Mutating a minibinder against a Moraxella Inhibitor I9 domain-containing protein

The target was the Inhibitor I9 domain-containing protein from Moraxella: MKYLLLIPIIVLTACVNIHHKSGNKKSQMTQTAQSDIFIIYFDKDKKDNLLTHINHYHDEIVYLYDNINAVAVKITATDLNKKVQSYQAIDGVLQITKNEMVQLH

The starting minibinder had this sequence: SFSEEERRERRQFLNPLYNIMIYKLQRASSDEEAREAIDSAVDQALEEGFKDEAKQLLSSLAKSSKLSESVKRIAREVLEEL

Predicted complex (target, then binder):
């Protein structure tokens, strides 16, 4: 945090209407695949474990940032969170983050 | 000027790269680590032929109200080296 200025953005609420029964994790009920891009940070010496997993599950490499030991992967699943957990369990995967829009203003 | 397809491809490459840089900056414990985070992103962009985008990134970092003076100074220094 010492290299980002913490303006305490009032952490309100990315539209948290919790008490209106909109806990709509029910997107799984549609049985349709969802896709999102995740950034997977990996141990250089165990990169092939991750690449084999990506290929086995037919997920899509958006870009391999080989010099910085990270890969952007478009992960597709009916239960996206569960599939991301399978990536986290791979020997050599250090961290997974979601690909967010970056604004540097 | 780039076509729509080229612009989409550039964003597809660059946005995760920016996420990686921010992730590393959040975890940096020294000016050297912060410089390495920025250098890594710039070097990756240059390797892929995105020099203009690397300069735009550095200019944005140097002008950001969300980043420390150390990061802004580093961004200006790296930009001068390009």
């Amino acid at each position: 945090m010492k290299y980002l200025l913490l303006i305490p953005i009032i952490v309100l609420t990315a539209c948290v209407n919790i008490h209106h029964k909109s806990g709509n994790k029910k997107s799984q009920m549609t049985q349709t695949a969802q896709s999102d891009i995740f950034i997977i940070y990996f141990d250089k010496d165990k990169k092939d474990n991750l690449l084999t997993h990506i290929n086995h599950y037919h997920d899509e490499i958006v870009y391999l940032y080989d010099n910085i030991n990270a890969v952007a992967v478009k992960i597709t699943a009916t239960d996206l969170n569960k599939k991301v957990q399978s990536y986290q369990a791979i020997d050599g995967v250090l961290q997974i983050t979601k690909n967010e829009m970056v604004q540097l203003h | 000027s780039f076509s729509e397809e080229e612009r989409r491809e550039r964003r597809q490459f660059l946005n995760p790269l920016y996420n990686i840089m921010i992730y590393k900056l959040q975890r940096a414990s020294s000016d050297e680590e912060a410089r390495e985070a920025i250098d890594s992103a710039v070097d990756q962009a240059l390797e892929e032929g995105f020099k203009d985008e690397a300069k735009q990134l550095l200019s944005s970092l140097a002008k950001s109200s969300k980043l420390s003076e150390s990061v802004k100074r580093i961004a200006r220094e790296v930009l001068e080296e390009l």

Every structure and outcome here was a model's prediction, and none was tested by experiment.

1. The first candidate carried Leu17Asn in binder helix 1, and predicted affinity went sharply down. Leu17 had rested against the target's Tyr65, whereas the mutant could not be placed on the target with confidence. A polar amide was probably a poor substitute for a hydrophobic side chain against that ring. The starting design remained the incumbent, the best so far and the basis for the next candidate.

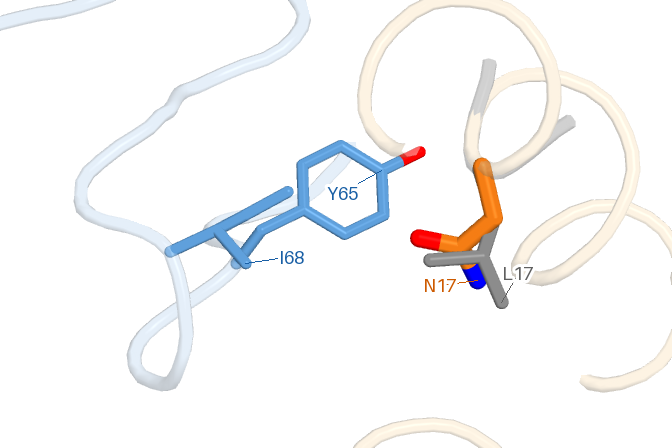
Leu17Asn with target Tyr65 and Ile68, showing the old side chain in gray, the new one in orange and target residues in blue. Throughout, dashed lines are the polar contacts of just the one model drawn; the text counts only contacts that most of the models share.

2. Introducing Ser65Asp into a binder loop left predicted affinity about the same. Serine and aspartate alike only grazed the target's Leu5, so the new charge apparently had little to act on. Binder Lys24 picked up a contact with target Ile68, but the incumbent stayed.

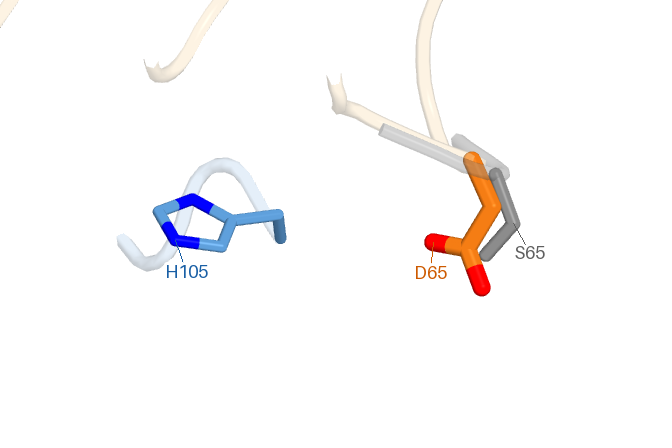
Ser65Asp with target His105.

3. For Asn19His, in helix 1, the predicted change in binding was a decrease. Asn19 had hydrogen-bonded to the target's Asn99 and to the backbone of its Glu100. Histidine kept the backbone bond and reached target Thr97 and Val102, but gave up Asn99. The small amide seemed to fit this polar site better than a ring did, and the mutation was dropped.

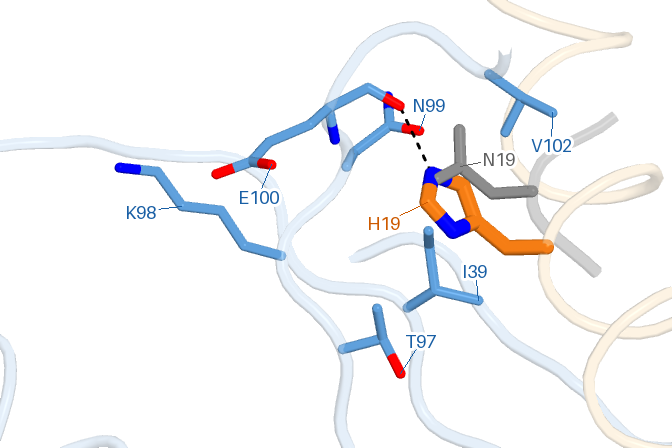
Asn19His with target Ile39, Thr97, Asn99, Glu100 and Val102.

4. With Asn15Arg, one helical turn earlier, predicted affinity went down. Asn15 had made hydrogen bonds to target Asn99 and to the backbone of Glu100 and Val102. Arginine lay against target Asn99 and Met101 without those bonds. An amide can both donate and accept hydrogen bonds at short reach, which likely suited this exposed backbone. Asn15 was retained.

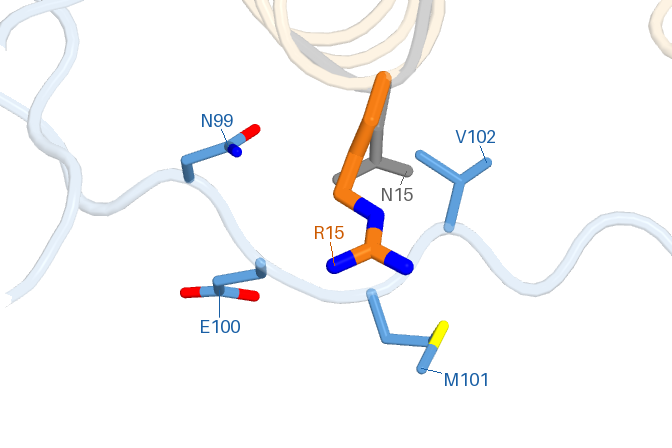
Asn15Arg with target Asn99, Glu100, Met101 and Val102.

5. Introducing Asn15Arg together with Gln44Asp, in helix 2, greatly decreased predicted affinity. Asp44 kept glutamine's contact with target Tyr65 and added hydrogen bonds to the target loop from Asp66 to Ile68. However, the binder shifted, Arg15 traded the original bonds for one to the target's Asn99 backbone, and binder Asn19 lost its bond to Asn99. The pair fared worse than Asn15Arg alone, perhaps because the shift further unsettled helix 1, and was discarded.

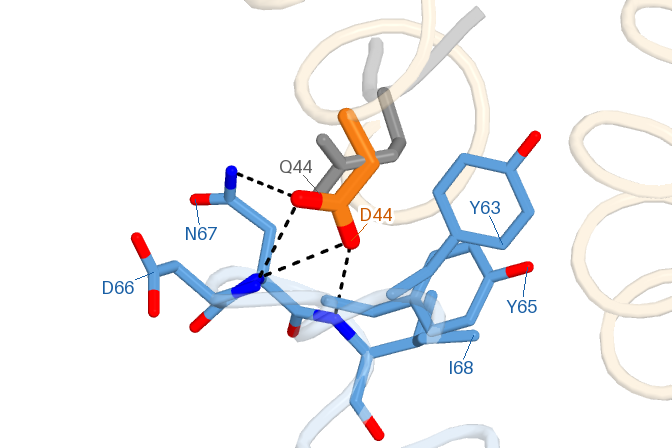
Gln44Asp with target Tyr63, Tyr65, Asp66, Asn67 and Ile68.

6. For Glu48His, in helix 2, the computed change in binding was negligible. Glutamate had hydrogen-bonded to target Tyr63, while histidine found no lasting partner on the target. That bond appeared dispensable, as surface hydrogen bonds often are when water can replace them. The incumbent stood.

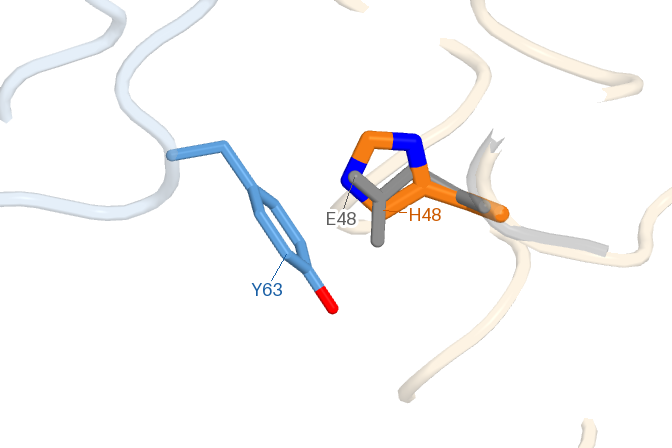
Glu48His with target Tyr63.

7. With Asn19Asp and Ser65Asp combined, predicted affinity fell steeply, and no reliable bound arrangement emerged. Ser65Asp alone had been neutral, so suspicion fell on position 19. Aspartate resembles asparagine in shape, but it is charged and lacks the amide's hydrogen-bond donor, which the target's Glu100 backbone probably needed. Neither mutation was kept.

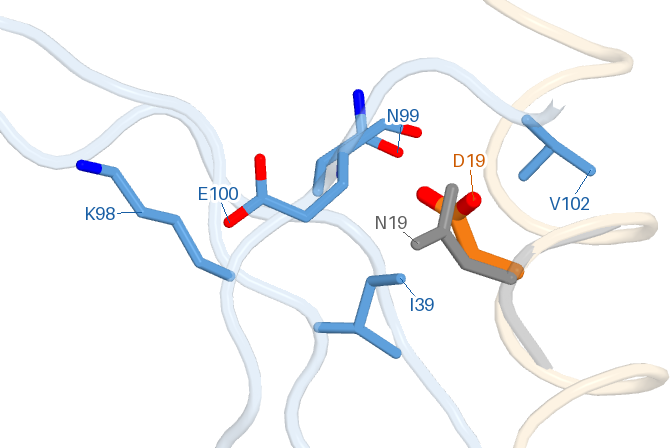
Asn19Asp, laid onto the earlier design's pose, with target Ile39, Lys98, Asn99, Glu100 and Val102.

8. Introducing Asn15Trp into the binder decreased its predicted affinity. The indole leaned on target Asn99, Glu100 and Met101, but asparagine's hydrogen bonds disappeared, as did the bond from binder Asn19 to target Asn99. Extra surface apparently could not replace well-placed polar contacts, and the candidate was set aside.

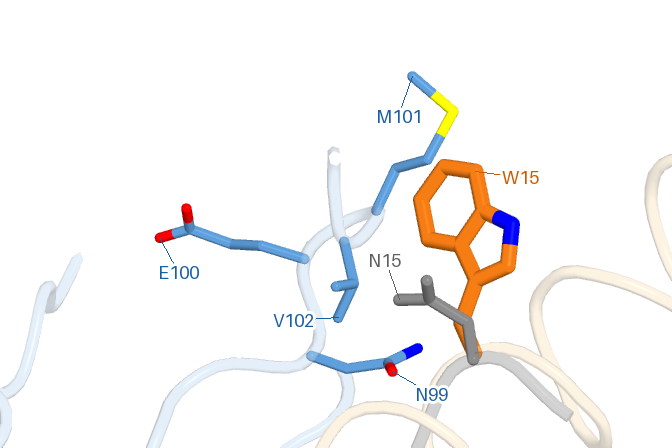
Asn15Trp with target Asn99, Glu100, Met101 and Val102.

9. For Ile20Thr, in helix 1, the predicted change in binding was a large decrease. Ile20 had nestled among the target's Ile39, Tyr41, Tyr65, Ile68 and Ala70, and threonine no longer reached Tyr65 or Ala70. It presumably underfilled this hydrophobic patch while bringing a hydroxyl into it. Isoleucine stayed.

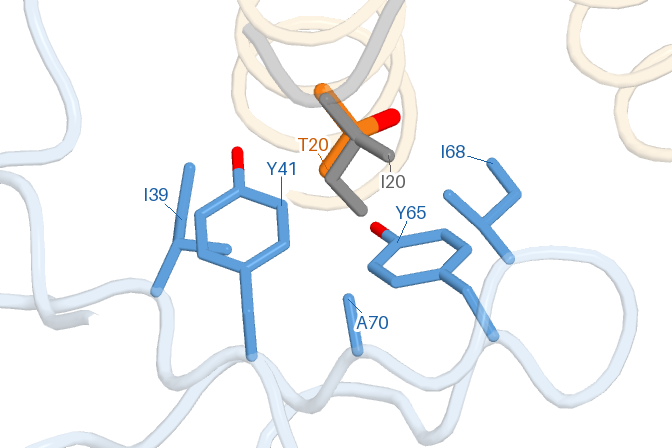
Ile20Thr with target Ile39, Tyr41, Tyr65, Ile68 and Ala70.

10. With Asn15Thr, modelled affinity dropped far below the incumbent's. Threonine only brushed target Asn99 and Met101 and made none of asparagine's hydrogen bonds. Being small and polar was not enough. Like arginine and tryptophan, it suggested that the amide's particular geometry mattered, and it was not carried forward.

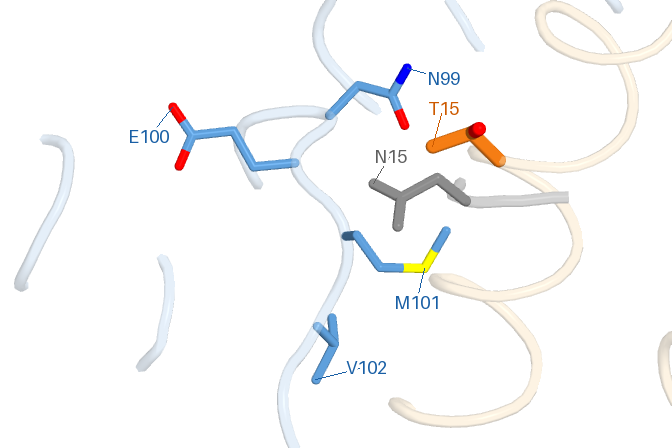
Asn15Thr with target Asn99, Glu100, Met101 and Val102.

11. Introducing Gln44Asp alone increased predicted affinity, and this candidate became the incumbent. Glutamine had simply rested on target Tyr65. Aspartate also hydrogen-bonded to the target's Asn67 side chain and to the backbone of Asp66, Asn67 and Ile68, plausibly because a short carboxylate suits a loop's NH groups. The binder shifted, bringing its Leu14 and Tyr18 against target Leu104 and letting its Lys24 bond to the Ile68 backbone. Asp44 had made the same bonds in candidate 5, so its benefit seemed to depend on keeping Asn15.

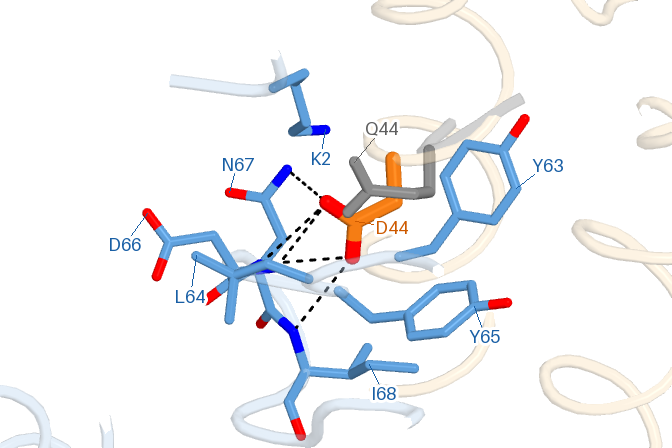
Gln44Asp with target Tyr63, Leu64, Tyr65, Asp66, Asn67 and Ile68.

12. For Ala37Tyr with Ser40Gly, both in helix 2, the predicted change in binding was an increase, and both joined Asp44 in the incumbent. Position 37 only skimmed target Ile68 before and after. Ser40 had sat against target Asn67, whereas glycine lightly touched Asn67 and Ile68, and binder Asp44 lost its bond to the Ile68 backbone. These contacts did not explain the gain, and neither mutation was tried alone.

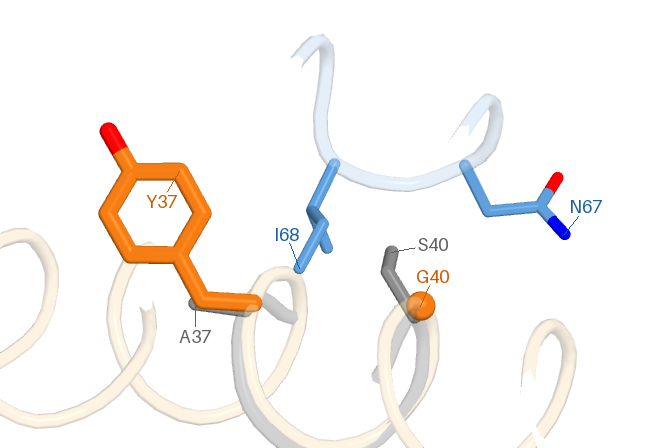
Ala37Tyr and Ser40Gly with target Asn67 and Ile68.

13. With Phe13Lys, in helix 1, predicted affinity went far down. Phenylalanine had lain against target Tyr63 and Tyr65. Lysine kept the Tyr63 contact and the backbone hydrogen bond to Tyr65, but no longer pressed against Tyr65. A flexible, charged chain probably covered these tyrosines less well than an aromatic ring, and Phe13 remained.

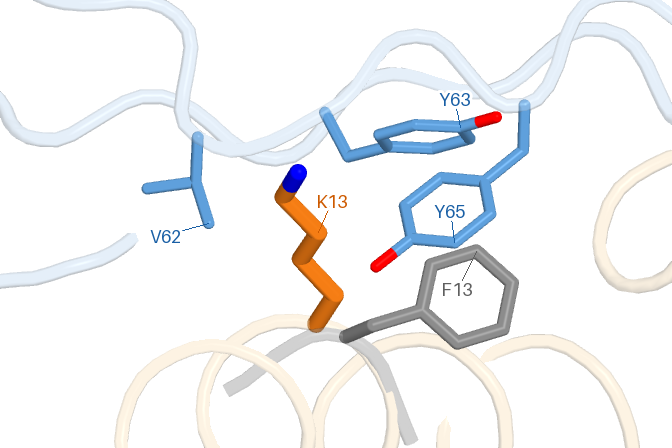
Phe13Lys with target Val62, Tyr63 and Tyr65.

14. Introducing Glu48Asn left predicted affinity essentially unchanged. In the incumbent, Glu48 leaned against target Tyr63, which the shorter asparagine scarcely reached. As with histidine earlier, loosening this contact seemed to cost little, and the incumbent held.

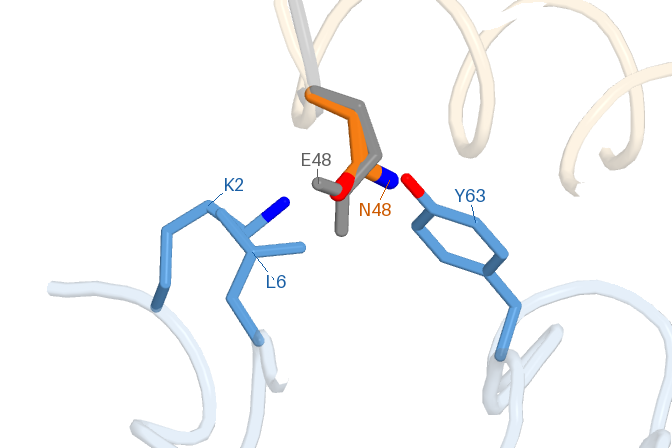
Glu48Asn, with the old binder laid onto the new pose, and target Lys2, Leu6 and Tyr63.

15. For Glu9Gly, early in helix 1, there was no clear change in predicted binding. Glutamate's hydrogen bond to target Tyr63 gave way to a glancing contact, again suggesting that polar bonds to this tyrosine were worth little. The mutation was not adopted.

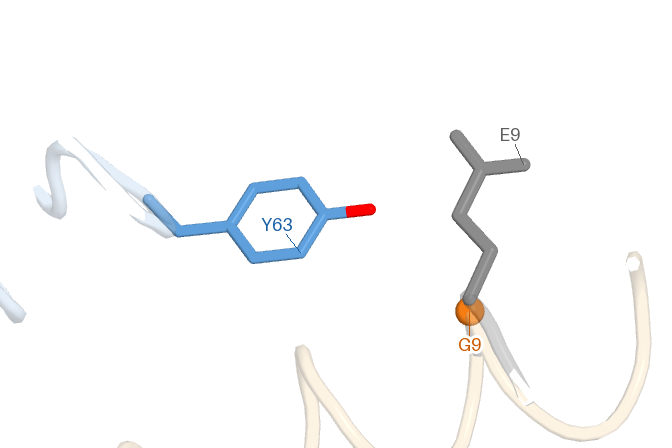
Glu9Gly with target Tyr63.

16. With Pro16Leu in helix 1 and Gly40Tyr in helix 2, predicted affinity fell sharply. Proline had fitted among target Ile39, Tyr65, Ala72 and Asn99, and leucine exchanged Tyr65 for Tyr63. Tyr40 pressed on target Asn67, which glycine had only grazed. Binder Phe13 lost its backbone bond to Tyr65, while binder Asp44 lost its Tyr65 contact and its bond to the Asp66 backbone. Added bulk may have pried this region apart, but the two mutations' effects could not be separated. Both were dropped.

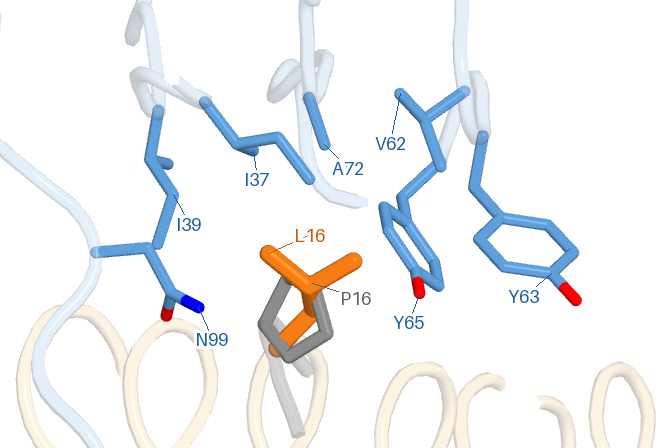
Pro16Leu with target Ile39, Tyr63, Tyr65, Ala72 and Asn99.

17. Introducing Tyr23Val, late in helix 1, left computed affinity about where it was. Tyrosine had contacted target Tyr41 and Gln95. Valine kept Tyr41, while binder Arg27 formed a hydrogen bond to Gln95. A smaller hydrophobic residue seemed sufficient, possibly with help from that arginine, but it did not displace the incumbent.

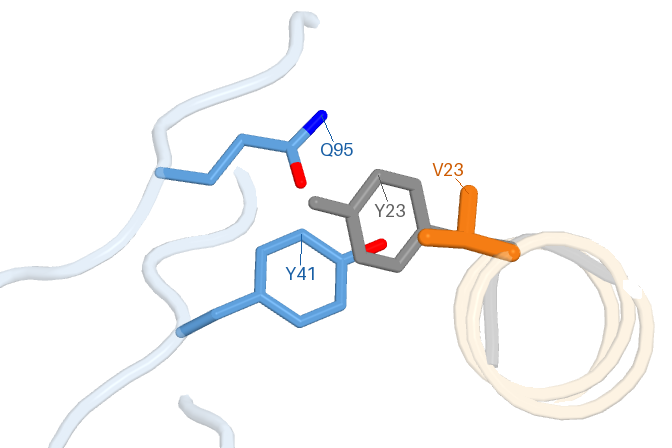
Tyr23Val with target Tyr41 and Gln95.

18. For Glu9Asn, the predicted change in binding was negligible. Asparagine lost glutamate's hydrogen bond and hardly met target Tyr63. This agreed with the glycine result, and the incumbent stayed.

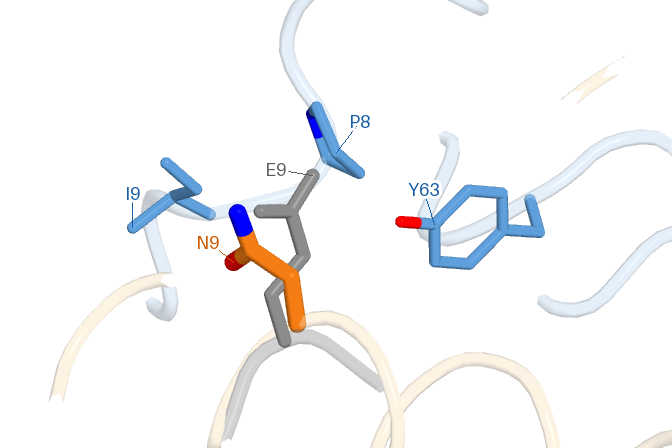
Glu9Asn, with the old binder laid onto the new pose, and target Pro8, Ile9 and Tyr63.

The best design overall was candidate 12, which carried Ala37Tyr, Ser40Gly and Gln44Asp. It was predicted to bind far better than the starting design, with a confidently modelled interface.

Its sequence was: SFSEEERRERRQFLNPLYNIMIYKLQRASSDEEAREYIDGAVDDALEEGFKDEAKQLLSSLAKSSKLSESVKRIAREVLEEL

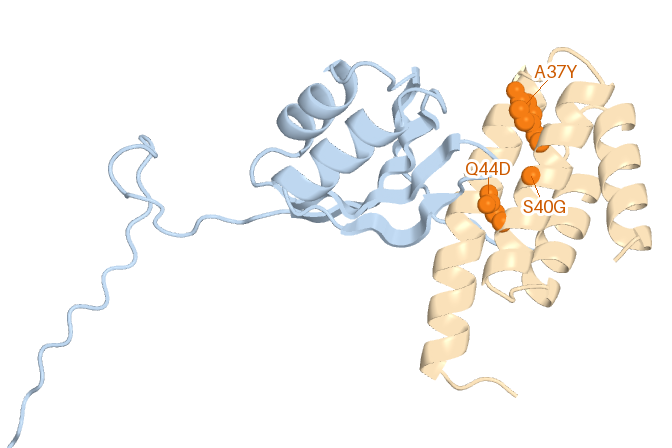
The whole final complex, with the target in pale blue, the binder in pale orange and side chains that differ from the start as orange spheres.

So what did this target want from a binder? The predictions favored a hydrophobic face on helix 1, laid over the target's strands around Ile39, Tyr41, Tyr63 and Tyr65. That meant an aromatic ring at binder position 13, leucine at 17 and isoleucine at 20. Pro16 sat in the same face, although it was only ever changed alongside another residue.

Beside that face, they favored asparagines at binder positions 15 and 19, bonding to the target's Asn99 and nearby backbone. On helix 2, they favored aspartate at 44 against the target loop from Asp66 to Ile68, with Asn15 in place, and tyrosine at 37 paired with glycine at 40. Binder positions 9, 23, 48 and 65 tolerated the single mutations tried, without gaining from them.

What the predictions argued against was putting polar or charged side chains in the hydrophobic face, replacing either asparagine, even with something of similar size, and adding bulk at positions 16 and 40 together.